# Antibody contacts at a basic site on a CP12 domain-containing protein

This site on a CP12 domain-containing protein from Cyanobacteriota mixes arginines and lysines with polar side chains and exposed loop backbone. Such groups are comfortable in water, and an antibody that covers them has to compensate for the water it displaces.

Target sequence: MGWFSKPKIENELGQYLPDSDAQPCTESEEIGARNRSQAQKKCEKTAEEYGGTDAQVSPTDRAGRWDCKFKVWR

Starting antibody Fv: VH: QVQLKESGPGILQPSQTLSLTCSFSGFSSSSFGGGISWIRQPSGKGLEWLAHIYFDDDEDYNPSLKSRLKISKDTSNNQVFLKITSVDTADTATYYCVQTDVFYWGQGTSVTVSS VL: DIVLTQSPGSLAVSLGQRATISCRASESLLLDKYNFLHWYQQKPGQPPKLLIYRASNRASGIPDRFSGSGSRTDFTLTINPVEADDVATYYCQQDPDDPDTFGAGTKLEIK

Predicted structure:
């Protein structure tokens, strides 16, 4: 019930904030890349395919494998 | 089991194009991650990374050699290729293909550029 | 390009003793909690063989007398005790960004 009870909120510049019922979800996908730069590019493409933002990569304990995390609003 | 085998011309002359083939097995080109790198080693000297190709067709090149290098693949036949144009004696080395997900190296193929 | 400086260039060690090989990077190799520095052993006529990946993790089948340590820019490979089969050249390698680079190598001999 929490997100259904929140009213629309206007900041001090008169702008409505995003729908108070929408919340960011962090999506995570393991991707293959040789290094950080390539992993970041692939993660950005993956995020775009899901309509997400804020793509970030981090290495895993397997060589050549990276965690791709990004935010989607639901 | 991962297996990698390089093949090449053995000997060629300056100004020719060096063509190398890496035949691989024991991992799927559609599997997670990775790709194949080419690395070379002149006799008695250190190791130099040349290029990498991903199974999704992205390509990376050593900037100091990029104008002379072309990496490509034929995934239906499990092969990766490297071409080096305009060779000279400095290109004499053992050439290795390497699967980067598991750090596995082929046995190498010796290439001599002689005048 | 990240430069890896190995020292010494060569060393001779008595059987049963400790060998210590250093690799210093021109930039930090730490990404998140992982150091992207790897160690290889190469015997004449053979390809390099992975010993240690990400600074301190032994590759499959590598005996525990090989160990790696260090972080950021300063890394060490330790072989203890040294055995006759360890006569080889040892290389460090980095790969967090392009191009991959290698140290110049350290040749280990038995005295």
């Amino acid at each position: 019930m929490g997100w259904f009870s929140k009213p629309k909120i206007e900041n001090e510049l008169g702008q409505y904030l995003p729908d108070s019922d929408a919340q960011p979800c962090t999506e995570s996908e393991e991707i293959g890349a040789r290094n950080r730069s390539q992993a970041q590019k692939k993660c950005e493409k993956t995020a775009e395919e899901y309509g997400g933002t804020d793509a970030q990569v981090s290495p895993t304990d397997r060589a050549g494998r990276w965690d791709c995390k990004f935010k989607v609003w639901r | 089991q991962v297996q990698l085998k390089e093949s090449g011309p053995g000997i060629l002359q300056p100004s020719q194009t060096l063509s190398l083939t890496c035949s691989f097995s024991g991992f799927s080109s559609s599997s997670f991650g990775g790709g194949i790198s080419w690395i070379r080693q002149p006799s008695g000297k250190g190791l130099e990374w040349l290029a990498h190709i991903y199974f999704d067709d992205d390509e990376d090149y050593n900037p100091s050699l990029k104008s002379r290098l072309k990496i490509s693949k034929d995934t239906s036949n499990n092969q990766v290729f490297l071409k080096i144009t305009s060779v000279d004696t400095a290109d004499t080395a053992t050439y290795y293909c390497v699967q980067t997900d598991v750090f596995y190296w082929g046995q190498g193929t010796s290439v001599t550029v002689s005048s | 390009d990240i430069v890896l400086t190995q020292s010494p260039g060569s060393l001779a060690v008595s059987l049963g003793q400790r060998a210590t090989i250093s690799c210093r990077a021109s930039e930090s190799l730490l990404l998140d909690k992982y150091n992207f520095l790897h160690w290889y052993q190469q015997k004449p006529g053979q390809p390099p063989k992975l010993l240690i990946y990400r600074a301190s993790n032994r590759a499959s089948g590598i005996p525990d007398r090989f160990s790696g340590s260090g972080s950021r820019t300063d890394f060490t490979l330790t072989i203890n005790p040294v055995e006759a089969d360890d006569v080889a050249t040892y290389y460090c390698q980095q790969d967090p960004d392009d191009p991959d680079t290698f140290g110049a190598g350290t040749k280990l001999e038995i005295k």

Every structure and effect described here was computed, and none was measured. Numbering is sequential along each chain, and antibody residues are labelled heavy or light.

In the starting model, CDR-L3 lay along target Arg34 to Ser37, where a loop entered a helix. CDR-H2 reached target Arg34 and the helical Gln38 and Lys42, while CDR-L1 and CDR-L2 met target Pro59 to Asp61.

## The heavy-chain loops

Heavy Asp101Leu was computed to be about neutral, so the starting design remained the best so far. This CDR-H3 aspartate had grazed target Ala63 and Gly64. Leucine rested against target Gly64, and light Leu31 gained contact with target Pro59, but the added packing brought no clear benefit.

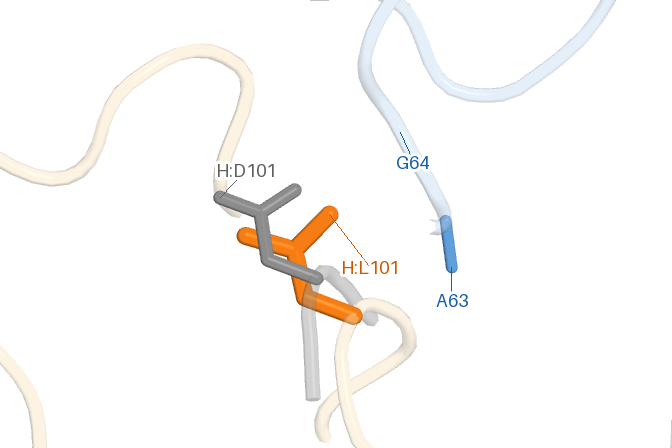
Heavy Asp101Leu near target Ala63 and Gly64, with the old side chain gray, the new one orange and target residues blue. Dashes in these pictures mark polar contacts in a single prediction; the description keeps to bonds found in a majority of the models.

For heavy Asp56Pro, the computed effect was unfavorable. The CDR-H2 aspartate had formed a salt bridge with target Lys42, and the candidate could not be placed reliably. Proline removes the charge and restricts the backbone, either of which may have mattered.

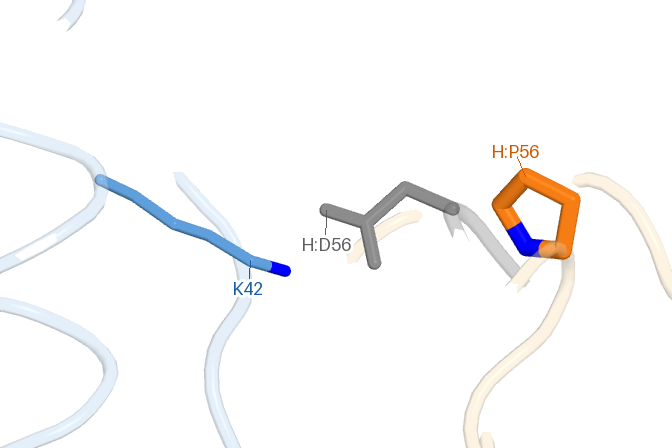
Heavy Asp56Pro near target Lys42.

Heavy Ser37Ala with heavy Asp56Glu was also computed to be unfavorable, and the binding geometry was uncertain. The CDR-H1 serine had only brushed target Arg34. Glutamate kept the charge that had paired with target Lys42, so its extra length or the loss of the serine hydroxyl could have been responsible.

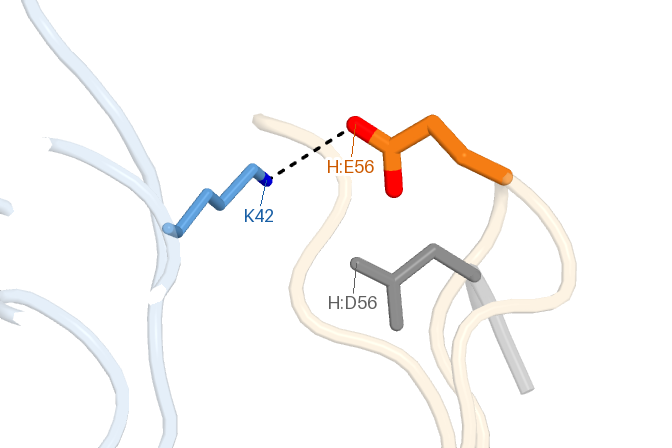
Heavy Asp56Glu near target Lys42.

## CDR-L1 and CDR-L3

Light Leu31Pro and Tyr34Lys together gave an unfavorable prediction. In CDR-L1, the leucine had lain against target Arg36, while the tyrosine covered target Pro59, Thr60 and Asp61 and hydrogen-bonded to the Asp61 backbone. No dependable pose emerged, but losing the aromatic ring and constraining the loop were both plausible costs.

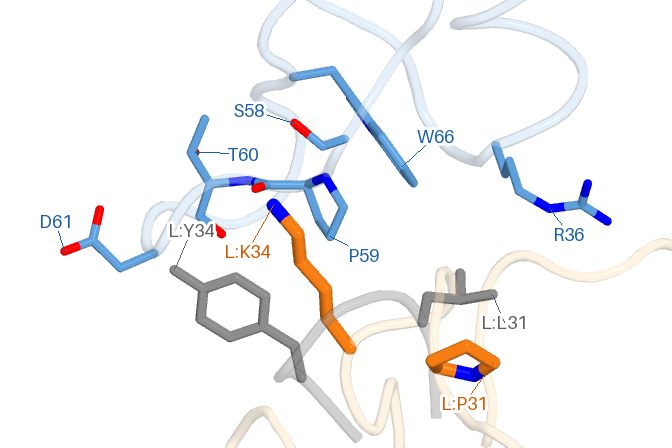
Light Tyr34Lys and Leu31Pro laid onto the earlier pose, near target Arg36, Pro59, Thr60, Asp61 and Trp66.

A candidate carrying light Asp32Asn, Asp97Gly and Asp98Ser was computed to be unfavorable, with no settled placement. Light Asp32 had contacted target Pro59. In CDR-L3, light Asp97 and Asp98 had formed salt bridges with target Arg36 and Arg34, respectively, and hydrogen bonds with target Ser37 and Asn35. Removing these carboxylates probably spoiled the charge match, though their individual shares were unresolved.

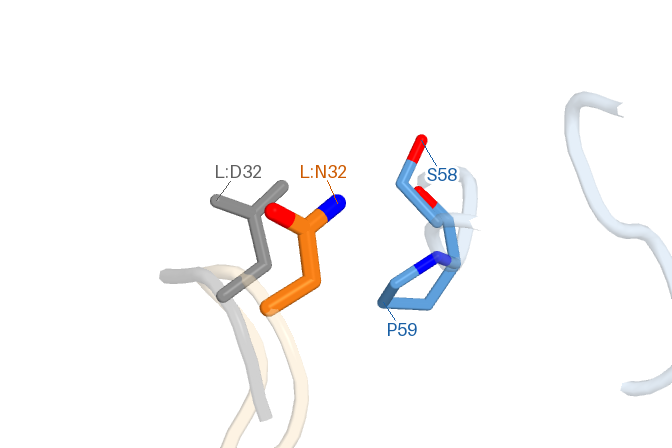
Light Asp32Asn laid onto the earlier pose, near target Ser58 and Pro59.

## Around target Arg34 and the adjoining helix

Heavy Asp60Ser was computed to be favorable and became the best design so far. Both side chains at this CDR-H2 position made only glancing contact with target Arg34 and Gln38, but heavy Tyr54 gained a hydrogen bond to the backbone of target Ala33. The benefit may have been indirect, with the smaller residue letting the loop settle differently.

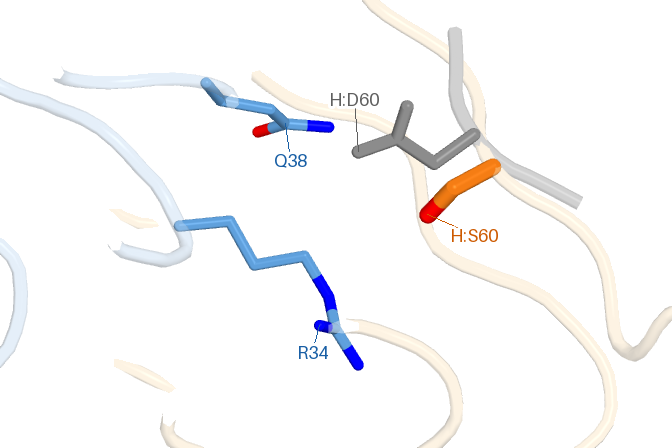
Heavy Asp60Ser near target Arg34 and Gln38.

On that new background, light Arg54Ala, Asp97Glu and Asp100Leu were computed to be strongly unfavorable. The CDR-L2 arginine had hydrogen-bonded to the backbone of target Thr60, and light Asp97 and Asp100 had paired with target Arg36 and Arg34. The candidate lacked a reliable pose, and any of these altered polar contacts could have contributed.

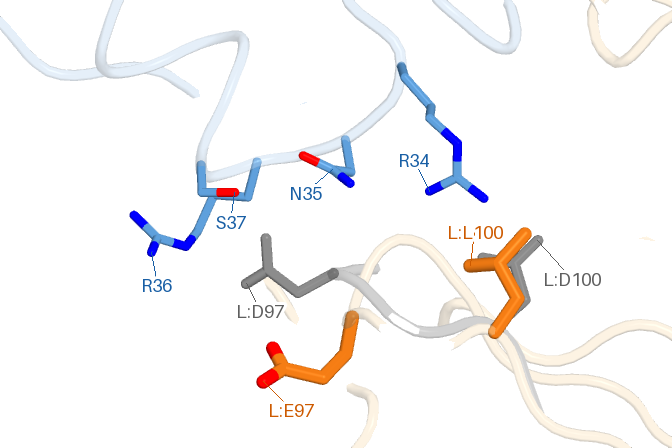
Light Asp97Glu and Asp100Leu laid onto the earlier pose, near target Arg34, Asn35, Arg36 and Ser37.

The prediction for heavy Asp58Tyr was unfavorable. In the best design so far, this CDR-H2 aspartate only skirted target Gln38 and Lys42, whereas tyrosine packed against the lysine. That added contact did not explain the decline.

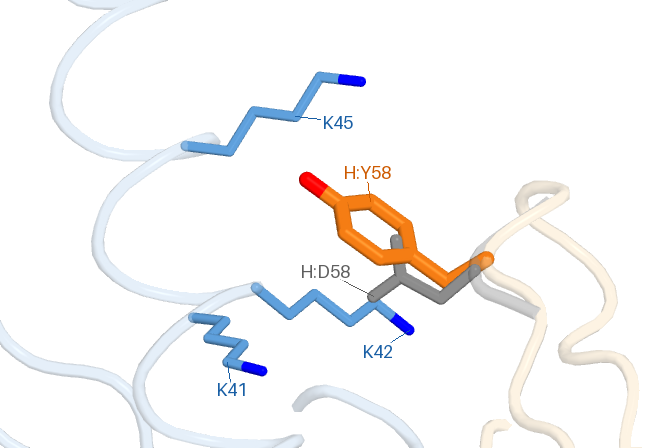
Heavy Asp58Tyr near target Lys41, Lys42 and Lys45, with the old binder laid onto the new pose.

Heavy Ser37Glu was computed to be unfavorable as well. Glutamate turned a marginal contact with target Arg34 into a salt bridge, heavy Thr100 gained packing against that arginine, and heavy Ser60 hydrogen-bonded to target Gln38. These gains left the result unexplained, although burying another carboxylate might have cost more than the pairing returned.

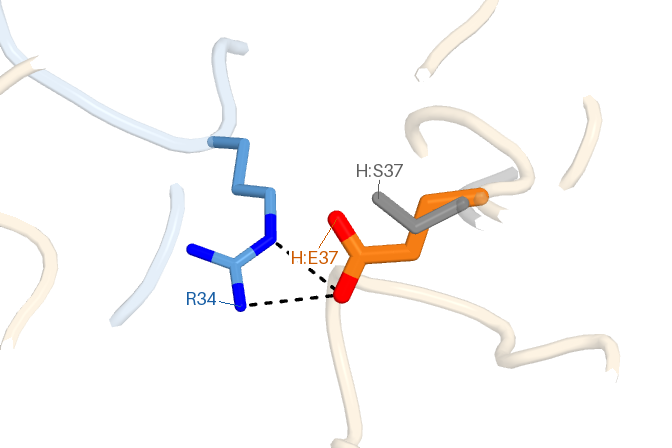
Heavy Ser37Glu near target Arg34, with the old binder laid onto the new pose.

Combining heavy Asp58Lys with light Asp98Val had a strongly unfavorable computed effect and left the pose uncertain. Valine could reproduce neither the salt bridge from light Asp98 to target Arg34 nor its hydrogen bond to target Asn35. The lysine also put positive charge at a position near target Lys42, a second possible penalty.

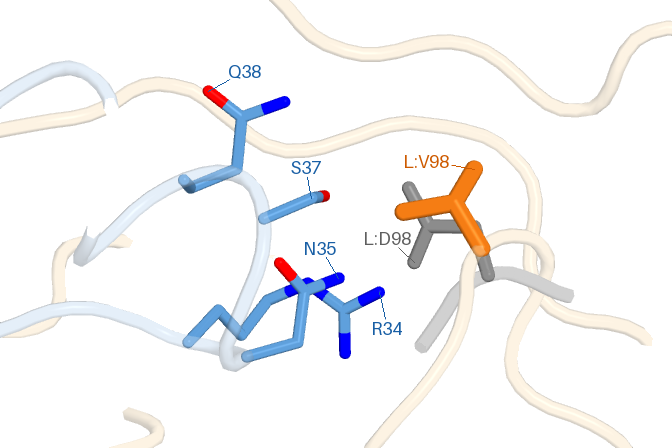
Light Asp98Val near target Arg34, Asn35, Ser37 and Gln38.

Heavy Asp56Arg, Ser60Thr and Asp101Ile were jointly computed to be unfavorable. Arginine gave up the salt bridge to target Lys42 and found no lasting partner. Threonine stayed at the fringe of target Arg34, as did isoleucine at target Ala63 and Gly64. Heavy Tyr54 also lost its packing against target Gly32 and its bond to the target Ala33 backbone, so the losses apparently went uncompensated.

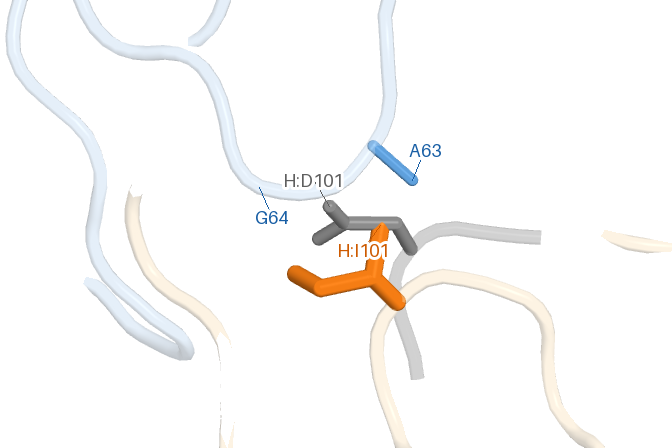
Heavy Asp101Ile near target Ala63 and Gly64.

Light Asp97Leu was computed to be strongly unfavorable, and no trustworthy complex resulted. The aspartate had paired with target Arg36 and hydrogen-bonded to both the side chain and backbone of target Ser37. Leucine has a similar branched shape but no polar groups on its side chain, so this single substitution pointed to the importance of polar contacts at the start of the helix.

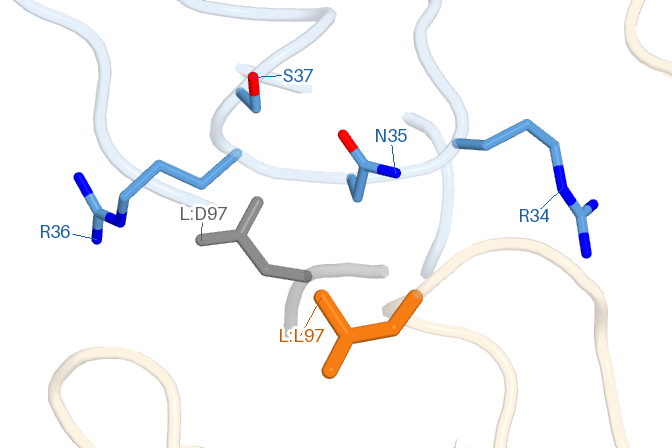
Light Asp97Leu near target Arg34, Asn35, Arg36 and Ser37.

## Where CDR-H2, CDR-H3 and CDR-L3 converge

Heavy His52Asp, Asp58Tyr and Asp101Leu were computed to be strongly favorable, and all were carried forward. Where histidine had simply rested against target Arg34, heavy Asp52 added a salt bridge to it and a hydrogen bond to target Gln38. The other positions went from faint contact to close packing: heavy Tyr58 against target Gln38, Lys41 and Lys42, and heavy Leu101 against target Gly32, Ala33, Arg34 and Gly64.

Nearby, heavy Phe32 reached target Glu30 and Ile31, while heavy Tyr54 traded its target Gly32 contact and Ala33 backbone bond for a hydrogen bond to target Gln38. Heavy Asp58Tyr alone had been unfavorable, and heavy Asp101Leu neutral in the starting design. The new aspartate may therefore have supported an arrangement that made both useful, but it was never tested alone.

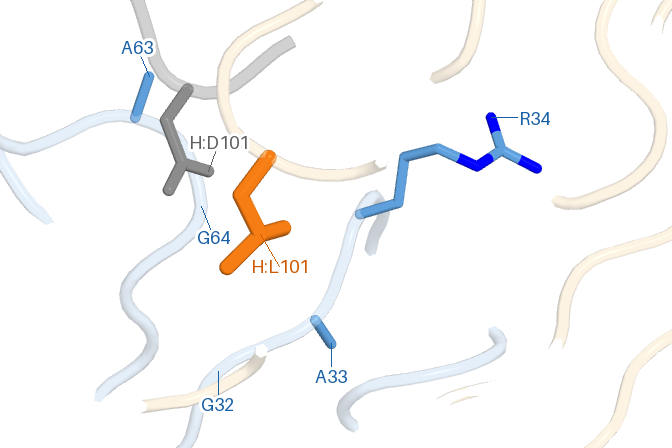
Heavy Asp101Leu near target Gly32, Ala33, Arg34, Ala63 and Gly64.

Adding heavy Val102Arg and light Lys33Arg was computed to be favorable, making this candidate the best design so far. The CDR-H3 valine had no consistent target contact, whereas heavy Arg102 lay against target Arg34 despite their like charges. Light Lys33 had grazed target Asp61, and its replacement had no steady partner.

Light Asp95 gained a backbone hydrogen bond to target Asn35. Meanwhile, heavy Asp52 lost packing against target Arg34, heavy Leu101 lost it against target Ala33, and light Tyr34 lost a hydrogen bond to target Asp61. Arginines can stack when nearby carboxylates offset their repulsion, which may have applied here, but neither substitution could be credited separately.

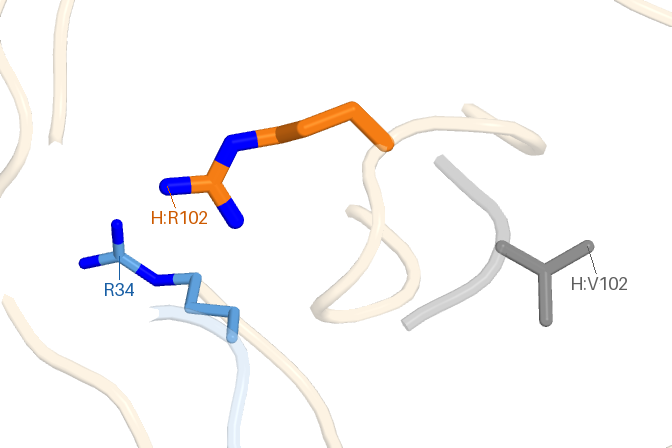
Heavy Val102Arg near target Arg34, with the old binder laid onto the new pose.

The reversions heavy Asp52His and Leu101Asp gave a strongly unfavorable prediction. Histidine touched target Arg34 without the salt bridge or the hydrogen bond to target Gln38, and heavy Asp101 lost contact with target Gly64. Heavy Arg102 no longer packed against target Arg34, and light Asp95 lost its bonds to target Arg34 and Asn35. Heavy Ser60 did gain a bond to target Gln38, but the wider losses suggested an interdependent network.

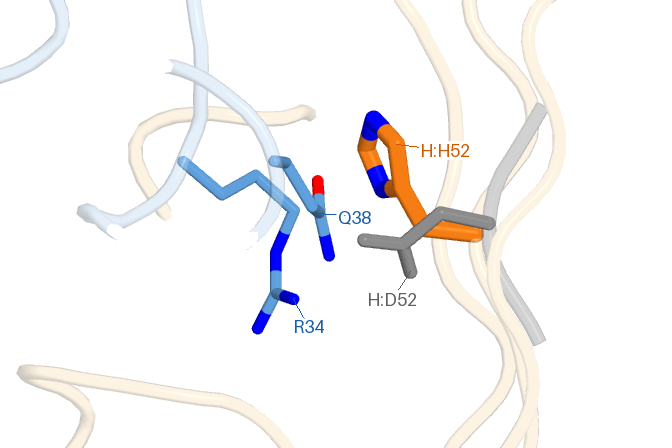
Heavy Asp52His near target Arg34 and Gln38.

Light Pro96Asn with light Asp98Asn was computed to be unfavorable. Light Asn96 lost the backbone-to-backbone hydrogen bond with target Arg36, perhaps because proline had held the loop in shape. Light Asn98 kept hydrogen bonds to target Asn35 and Ser37 but lacked the salt bridge to target Arg34 and the contacts with target Gln38. Light Asp95 again lost its bonds, and new heavy-chain contacts with target Arg34 and Gln38 apparently did not compensate.

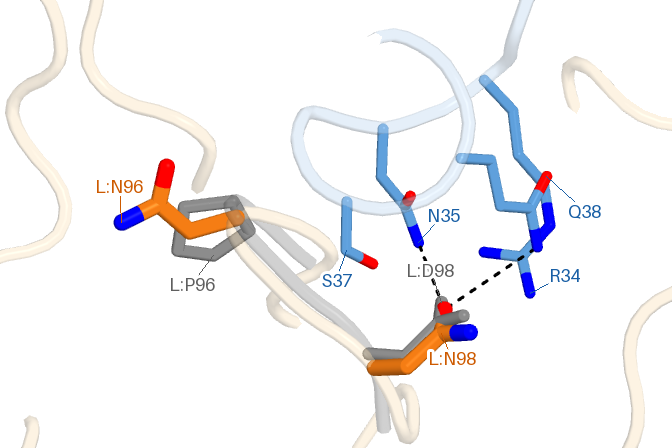
Light Asp98Asn and Pro96Asn near target Arg34, Asn35, Ser37 and Gln38.

## The interface as a whole

The best design overall carried heavy His52Asp, Asp58Tyr, Asp60Ser, Asp101Leu and Val102Arg, plus light Lys33Arg. Together they were computed to be strongly favorable relative to the start, and the interface was predicted with confidence.

Final antibody Fv: VH: QVQLKESGPGILQPSQTLSLTCSFSGFSSSSFGGGISWIRQPSGKGLEWLADIYFDDYESYNPSLKSRLKISKDTSNNQVFLKITSVDTADTATYYCVQTLRFYWGQGTSVTVSS VL: DIVLTQSPGSLAVSLGQRATISCRASESLLLDRYNFLHWYQQKPGQPPKLLIYRASNRASGIPDRFSGSGSRTDFTLTINPVEADDVATYYCQQDPDDPDTFGAGTKLEIK

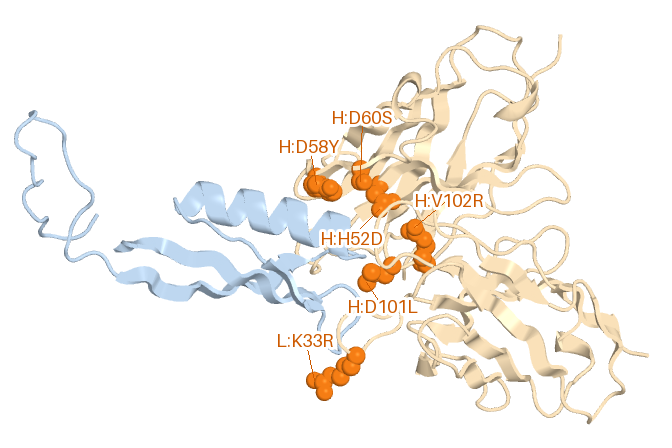
The whole final complex, with the target pale blue, the binder pale orange and side chains that differ from the start as orange spheres.

The predictions favored carefully placed aspartates: heavy Asp52 and light Asp95, Asp98 and Asp100 around target Arg34, light Asp97 at target Arg36 and Ser37, and heavy Asp56 opposite target Lys42. Of these, light Asp97 had the strongest support from a single substitution. Aromatic packing surrounded them in the model, with heavy Tyr54 and Tyr58 on the helix, heavy Phe32 at target Glu30 and Ile31, and light Tyr34 and Phe36 over target Pro59.

Serine was preferred to aspartate at heavy position 60. Heavy Tyr58 and Leu101 were favored only as a set with heavy Asp52, and heavy Arg102 was assessed only alongside light Arg33. The predictions argued against stripping charge from CDR-L3, replacing heavy Asp56 or adding glutamate at heavy position 37, and less directly against disturbing light Tyr34 or Pro96. They favored a connected acidic network around the target arginines, with packing fitted to it, over simply adding contacts.